The target is a histidine phosphatase family protein from Actinomycetota. Its binding site combines a region rich in charged residues with a more hydrophobic stretch of helix and loop.

Target sequence: MSRSAVIYLVRHSKAGERRVWTGEDIDRPLSKTGWKQSKAVAARLAKKQVTSLHSSPYVRCRQTLEPLGELLGLEVQEDKRLLEDEPFEPVLEMLTDVPDGAVLCSHGDIIPAVIQALVRRGMEVETPPDWRKASVWVLRRKGDRITKGKVWPPPTLSAKSVKNAKK

Starting minibinder, 64 residues: SPYGFLTPEEEAEMLERVILQVADELENPDTRELRRLATGDAIAAYARKLMGVTLAWLRQKKAR

Here is the predicted structure of the unmutated complex.
């Protein structure tokens, strides 16, 4: 039961411009670029032992995980602990509670706070930090502690005429 | 200097990383600091936040 586990913490992909969005922010969707990022992230994560998908209720977060959910036949489950503009500490508890291979999608205020807290608790960071949209923090859990983290930078999308995001 | 444990080259690379991430966020602002209005003070606050986390990571890595 105190086995190693890998948890993925994703910042949602690029969203439509806030300046031109007239609806509620919770409903602001991914941009075209954000969908491409999400498909690329999904292709990479589909090669891993992913077991469950957890998203902030924000549409842009749910949509970020949607391509992965389709690839793996997994439901994107909403979890209010992942919300923007809320305390980050519930996410620390979530990281100890989710099953091995869980993917969590949250926001640009939450993820840096969570990672900083993990570092203060002794997590080793194996790569330079990256906070950009569509980055993926790969967190190793042993027992109830997150012991190591590294980050995949956002996927590169300027793949000339060849659609290389599928790999 | 709070960055004295870094070589000048490491410090320059750190600053470049922070600047590139600030620029990326400005193209599609969603962080609390920048989502409403990207004033110079808001940009500086966000950059300091990114530098602080990066510095904490580097101190851990450099075996202080």
């Amino acid at each position: 039961m105190s086995r190693s586990a890998v948890i993925y913490l994703v910042r949602h992909s690029k969203a439509g411009e806030r300046r031109v969005w007239t609806g509620e922010d919770i409903d602001r969707p991914l941009s075209k670029t954000g969908w491409k990022q999400s498909k690329a992230v999904a292709a990479r994560l589909a090669k891993k032992q992913v077991t469950s998908l957890h998203s902030s209720p924000y549409v842009r977060c749910r949509q970020t995980l949607e391509p992965l959910g389709e690839l793996l036949g997994l439901e994107v489950q909403e979890d209010k602990r992942l919300l923007e503009d809320e305390p980050f500490e519930p996410v620390l508890e979530m990281l100890t509670d989710v099953p091995d291979g869980a993917v969590l999608c949250s926001h640009g205020d939450i993820i840096p706070a969570v990672i900083q807290a993990l570092v203060r608790r002794g997590m080793e960071v194996e790569t330079p930090p990256d906070w950009r949209k569509a980055s993926v923090w790969v967190l190793r859990r042993k027992g109830d502690r997150i012991t190591k983290g590294k980050v995949w930078p956002p996927p590169t999308l300027s793949a000339k005429s060849v659609k290389n995001a599928k790999k | 200097s709070p960055y004295g444990f870094l070589t000048p080259e490491e410090e320059a690379e750190m600053l470049e990383r922070v600047i590139l991430q600030v620029a990326d966020e400005l193209e599609n602002p969603d962080t609390r600091e920048l989502r409403r209005l990207a004033t110079g003070d808001a940009i500086a606050a966000y950059a300091r936040k990114l530098m602080g986390v990066t510095l904490a990571w580097l101190r851990q890595k450099k075996a202080r």

Nothing here is measured: every structure and outcome is a computed prediction. Each round makes one or more replacements in the current lead, the best binder so far.

## Round 1: E25Y and R35D

Binder E25, in helix 1, forms a salt bridge with target R11. Binder loop residue R35 pairs with target E84 and D85 but lies against the like-charged R18. How would binding shift with E25→Y and R35→D?

Result: It is predicted to weaken, so neither is kept. In a shifted pose, Y25 rests on target G108 and D35 pairs with target R18. These contacts probably fail to repay the lost salt bridges.

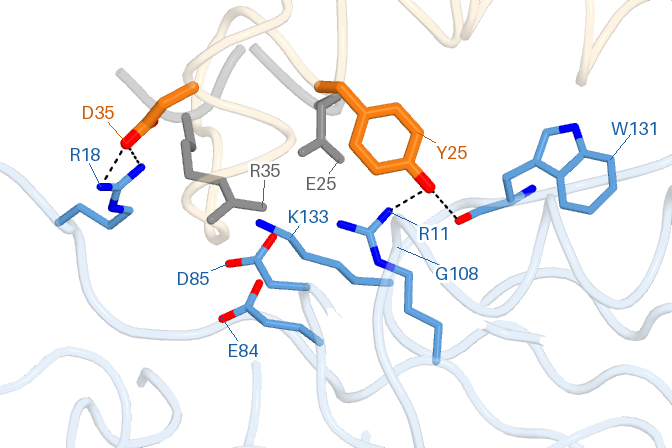
E25→Y and R35→D, with old side chains in gray, new ones in orange, and target residues including R11, R18, E84 and D85 in blue. Only one of the repeated predictions is pictured each time, with dashes for its possible hydrogen bonds; the text counts only contacts that most of the models share.

## Round 2: D24K

Binder D24, in helix 1, pairs with target K14 and touches R132. Does D24→K make the binder less sticky?

Result: Yes, it is predicted to be less sticky, and D24 stays. The lysine sits near target K14, probably turning attraction into repulsion.

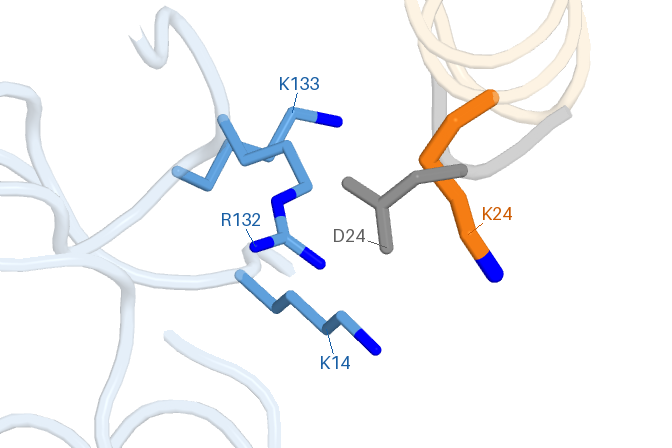
D24→K beside target K14, R132 and K133.

## Round 3: R35Y and L50R

Binder R35 bridges to target E84 and D85, while binder L50, in helix 2, rests on target W131. Is R35→Y with L50→R predicted to improve on the current lead?

Result: No, it is a large step backward and is discarded. No reliable pose emerges. Removing salt bridges and putting charge into a hydrophobic contact could both contribute.

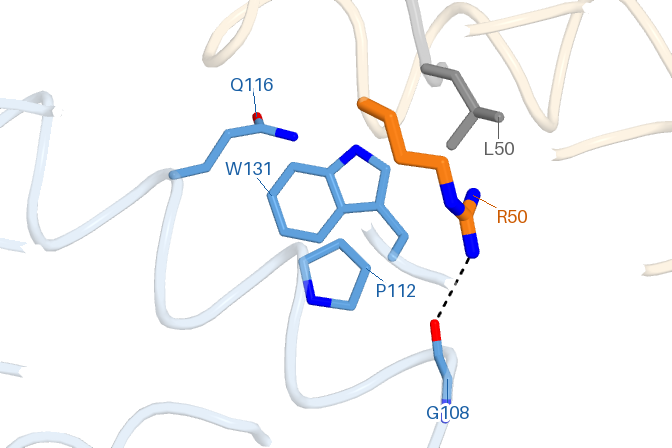
L50→R with target G108, P112, Q116 and W131.

## Round 4: T31H

Binder loop residue T31 only grazes target R11 and G108. How would binding shift with T31→H?

Result: It is expected to weaken, so T31 stays. H31 merely brushes target G108, while binder N28 loses a hydrogen bond to target K133 and binder R32 loses its bridge to target D109. The larger ring may disturb the loop.

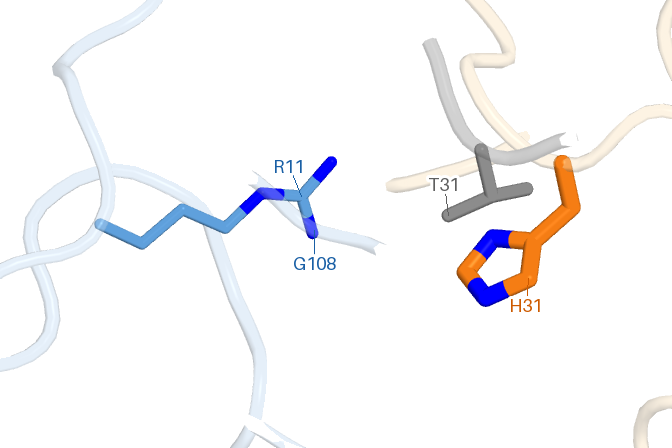
T31→H near target R11 and G108.

## Round 5: D30E and R35L

Binder loop residue D30 pairs with target R18, R28 and K133, and binder R35 with target E84 and D85. With D30→E and R35→L, does the binder become less sticky?

Result: Yes, predicted binding falls, and the current lead stands. E30 trades target R18 for R60, and L35 finds no lasting partner. Losing the arginine's salt bridges is a plausible cause, though neither replacement is tested alone.

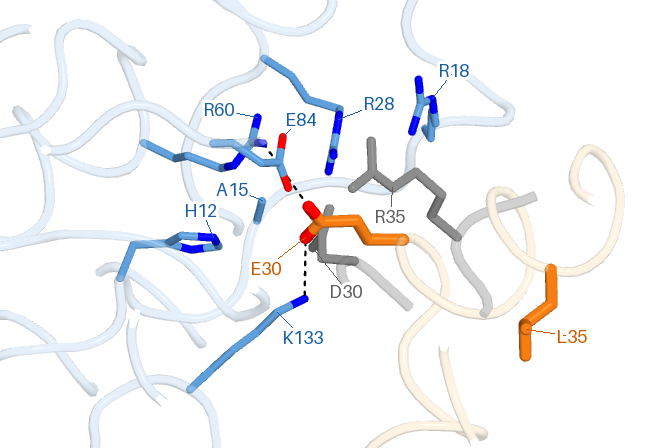
D30→E and R35→L among target residues including R18, R28, R60, E84 and K133.

## Round 6: E27A

Binder E27, in helix 1, makes only marginal contact with target K14. Is E27→A predicted to be an improvement?

Result: No, it is roughly equal and is not adopted. Alanine makes no stable target contact, which suggests that the glutamate contributes little here.

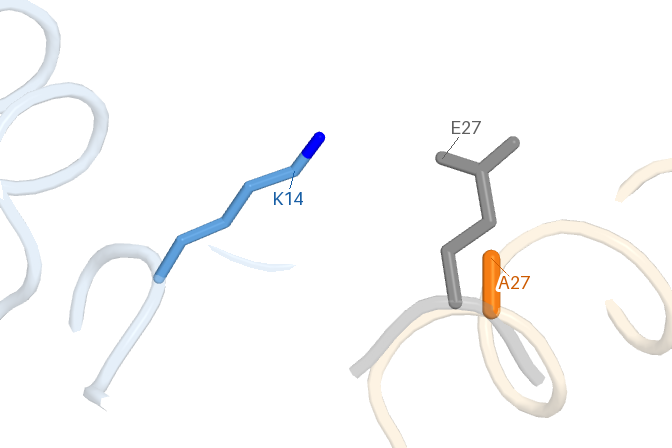
E27→A beside target K14.

## Round 7: Q21D and N28T

Binder Q21, in helix 1, hydrogen-bonds to the target backbone at P129 and W131. Binder loop residue N28 bonds to target K133 and the backbone of A15. How would binding respond to Q21→D and N28→T?

Result: It is predicted to weaken greatly, and both are dropped. The binder cannot be placed with confidence, so there are no new contacts to explain the loss. The new side chains may be unable to preserve or replace the old interactions.

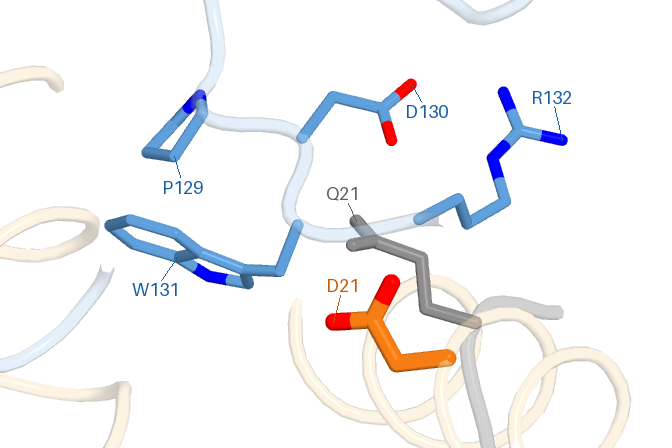
Q21→D with target P129, D130, W131 and R132.

## Round 8: T54E

Binder T54, in helix 2, scarcely reaches target P129. Does T54→E make the binder less sticky?

Result: No, it is predicted to be stickier, and E54 enters the current lead. Glutamate settles against target P129, and binder Q60 gains contact with target E124. No salt bridge appears, so the benefit probably comes from the longer side chain's reach.

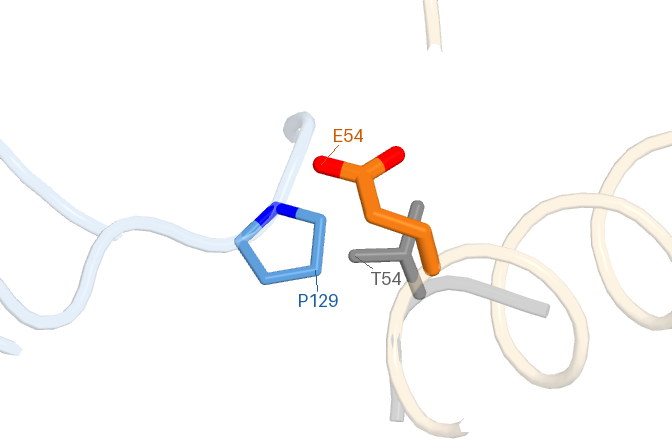
T54→E beside target P129.

## Round 9: R32I and R64T

In the current lead, binder loop residue R32 pairs with target D85, while the binder's terminal R64 has no regular partner. Is R32→I with R64→T predicted to be an improvement?

Result: No, it is a step backward, and both arginines stay. I32 lies against target E84, D85 and D109, and binder R35 also loses its bridge to D85. A hydrocarbon side chain likely suits this acidic patch poorly, although an effect of T64 cannot be excluded.

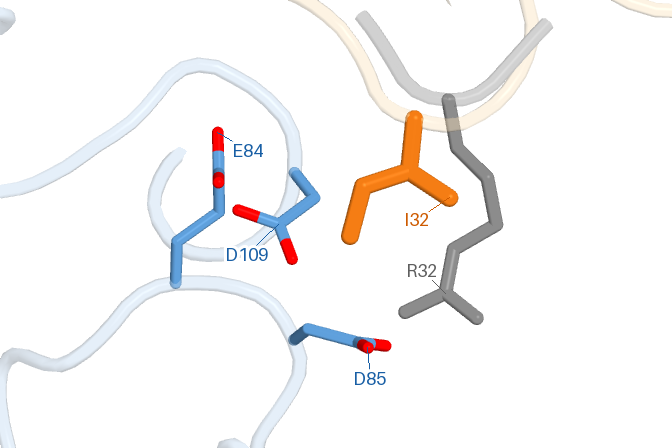
R32→I with target E84, D85 and D109.

## Round 10: Q21F and N28D

Binder Q21 touches target D130 and R132 and bonds to the W131 backbone. Binder N28 touches target K14 and hydrogen-bonds to A15 and K133. How would binding shift with Q21→F and N28→D?

Result: It is predicted to strengthen, and both join E54 in the current lead. F21 lies against target W131 and R132, and D28 forms a salt bridge with target K133. The pose moves, pairing binder R36 with target E84 and separating binder D24 from target K14. Aromatic packing and the new charge pairs may outweigh the lost bonds, but neither replacement can be credited alone.

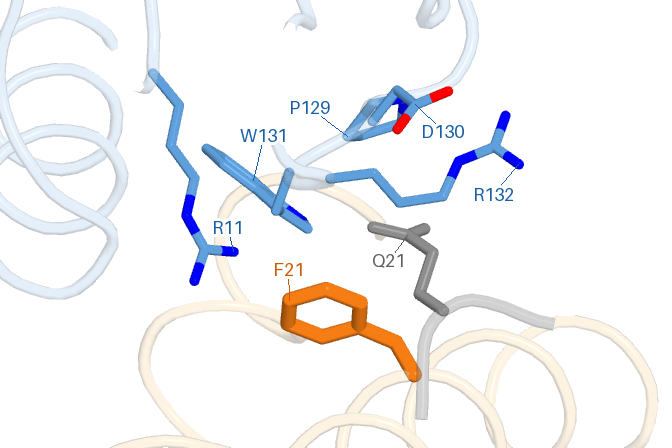
Q21→F with target R11, P129, D130, W131 and R132.

## Round 11: F21I and V53A

Binder F21 contacts target W131 and R132. Binder V53, in helix 2, nestles among target I115, Q116, P129 and W131. Do F21→I and V53→A make the binder less sticky?

Result: Yes, it is predicted to be far less sticky, so neither is kept. The binder shifts, with I21 touching target D130 and R132 but not W131, and A53 retaining only target P129 and W131. Binder D30 loses its bridges to target R28 and K133. The smaller side chains probably loosen the hydrophobic fit.

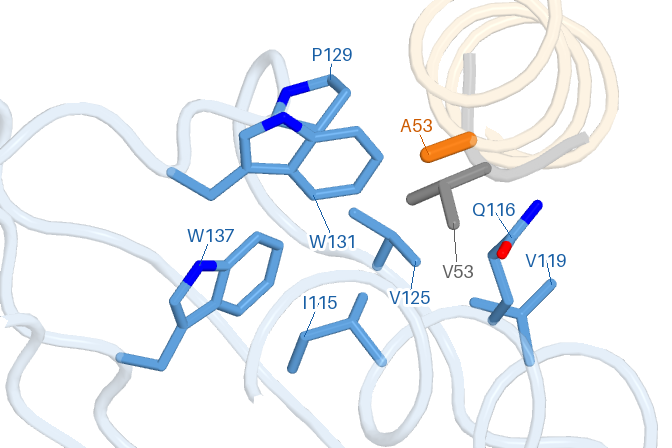
V53→A among target residues including I115, Q116, P129 and W131.

## Round 12: P29G and E54W

Binder loop residue P29 skims target R18, and binder E54 rests on target P129. Is P29→G with E54→W predicted to improve on the current lead?

Result: No, it is a large step backward and is set aside. G29 still only skims R18, while W54 covers target P128 and P129. The pose changes, and binder D30 loses its backbone hydrogen bond to target R18 and its bridge to K133. A floppier loop, the bulky tryptophan or both may be responsible.

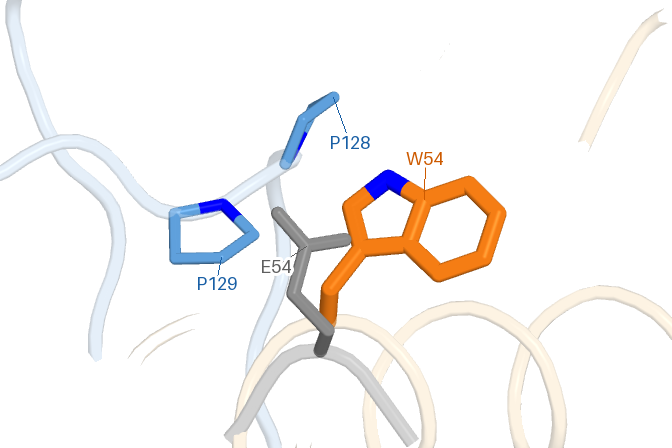
E54→W beside target P128 and P129.

## Round 13: R36M

Binder loop residue R36 pairs with target E84 and touches G108 and D109, but sits near the target's positive R11. How would binding shift with R36→M?

Result: It is expected to stay about the same, and R36 remains. Methionine keeps contact with target D109. Losing an attraction and a repulsion together may roughly cancel out.

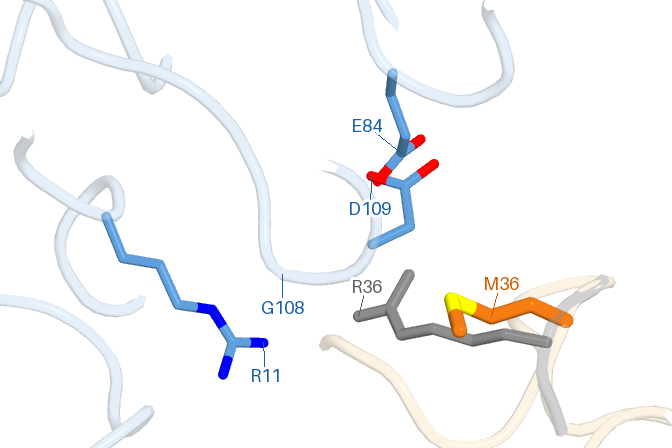
R36→M with target R11, E84, G108 and D109.

## Round 14: R36Y

Binder R36 again starts in contact with target E84, G108 and D109. Does R36→Y make the binder less sticky?

Result: No, it is predicted to be about equally sticky, leaving the current lead unchanged. Y36 has no consistent partner. In a shifted pose, binder D28 and D30 lose bridges to target K133 and R18 respectively. Gains elsewhere, including a hydrogen bond from binder R17 to the target P129 backbone, may compensate.

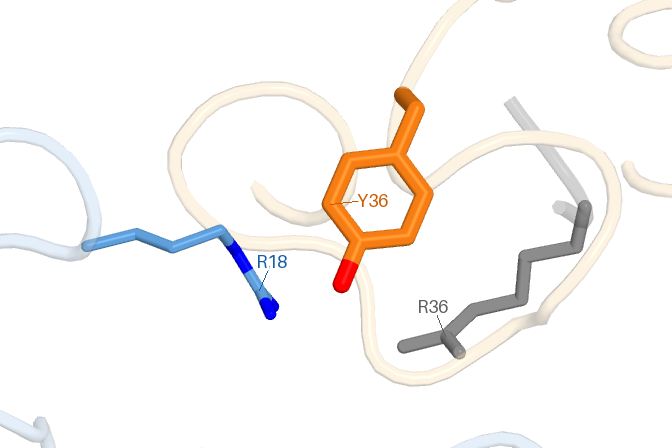
R36→Y with target R18, the old binder laid onto the new pose.

## Round 15: L50Y

Binder L50 sits against target P112 and W131. Is L50→Y predicted to be an improvement?

Result: No, it is a step backward, so L50 stays. Tyrosine touches the same residues, but the pose moves, and binder D28 and D30 lose their bridges to target K133. The larger ring may push the binder out of alignment.

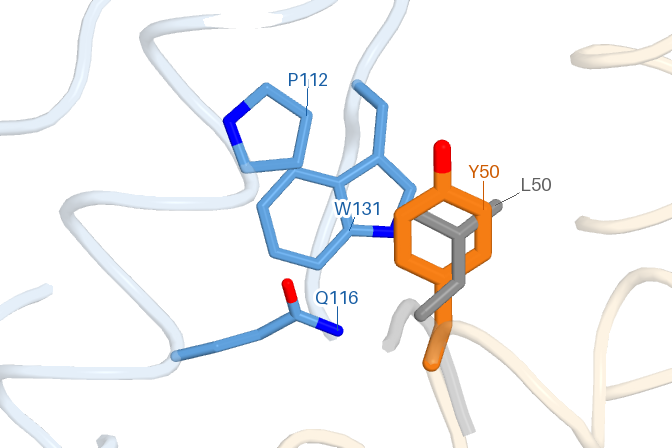
L50→Y with target P112, Q116 and W131.

## Round 16: R36Q

Binder R36 bridges to target E84 while lying close to target R11. How would binding shift with R36→Q?

Result: Little change is predicted, and the current lead stands. Q36 touches target D109 and hydrogen-bonds to the G108 backbone, while binder Y46 loses its own bond there. As with methionine and tyrosine, gains and losses appear to balance.

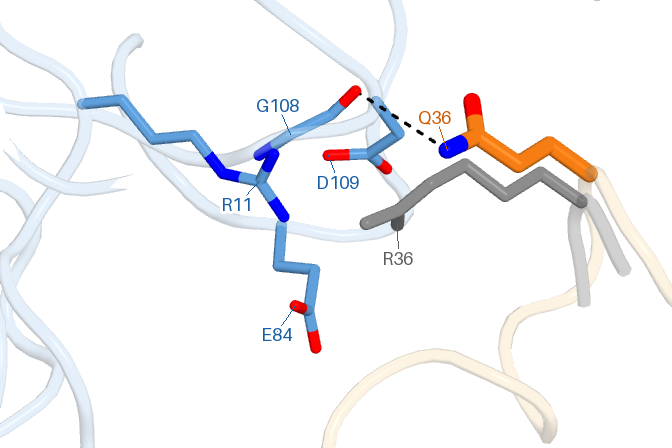
R36→Q with target R11, E84, G108 and D109.

## What this target wants

The best design comes from round 10 and carries Q21→F, N28→D and T54→E. It is predicted to bind far better than the starting design, with a confidently modelled interface.

Final sequence: SPYGFLTPEEEAEMLERVILFVADELEDPDTRELRRLATGDAIAAYARKLMGVELAWLRQKKAR

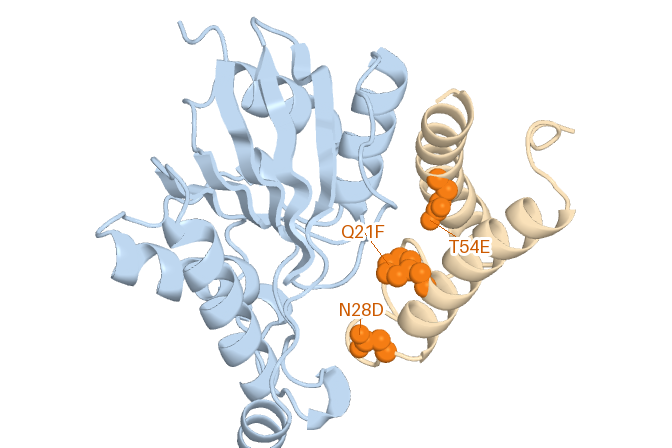
The whole final complex, with the target in pale blue, the binder in pale orange and the side chains that differ from the start as orange spheres.

The predictions favor closely fitted hydrophobic packing around target W131 and P129. Binder F21, L50 and V53 gather around W131, while binder W57 lies along target V125 and T127 to P129. At binder position 54, glutamate reaches P129 better than threonine does, the only gain traced to a single replacement.

In the charged region, they favor complementary charges. Acidic binder residues meet the target's basic ones: E25 with R11, D28 with K133, and D30 with R18, R28 and K133. Binder R35 supplies a positive partner for target D85. Binder position 36 tolerates arginine, methionine, tyrosine or glutamine, and position 27 accepts alanine in the starting design.

The predictions argue against lysine at binder position 24, histidine at 31 and tyrosine at 50. Paired replacements also caution, less specifically, against removing the arginines at 32 and 35, shrinking the side chains at 21 and 53, or combining glycine at 29 with tryptophan at 54. Overall, they favor side chains that fill the hydrophobic patch while keeping the binder's charged loop within reach of its partners.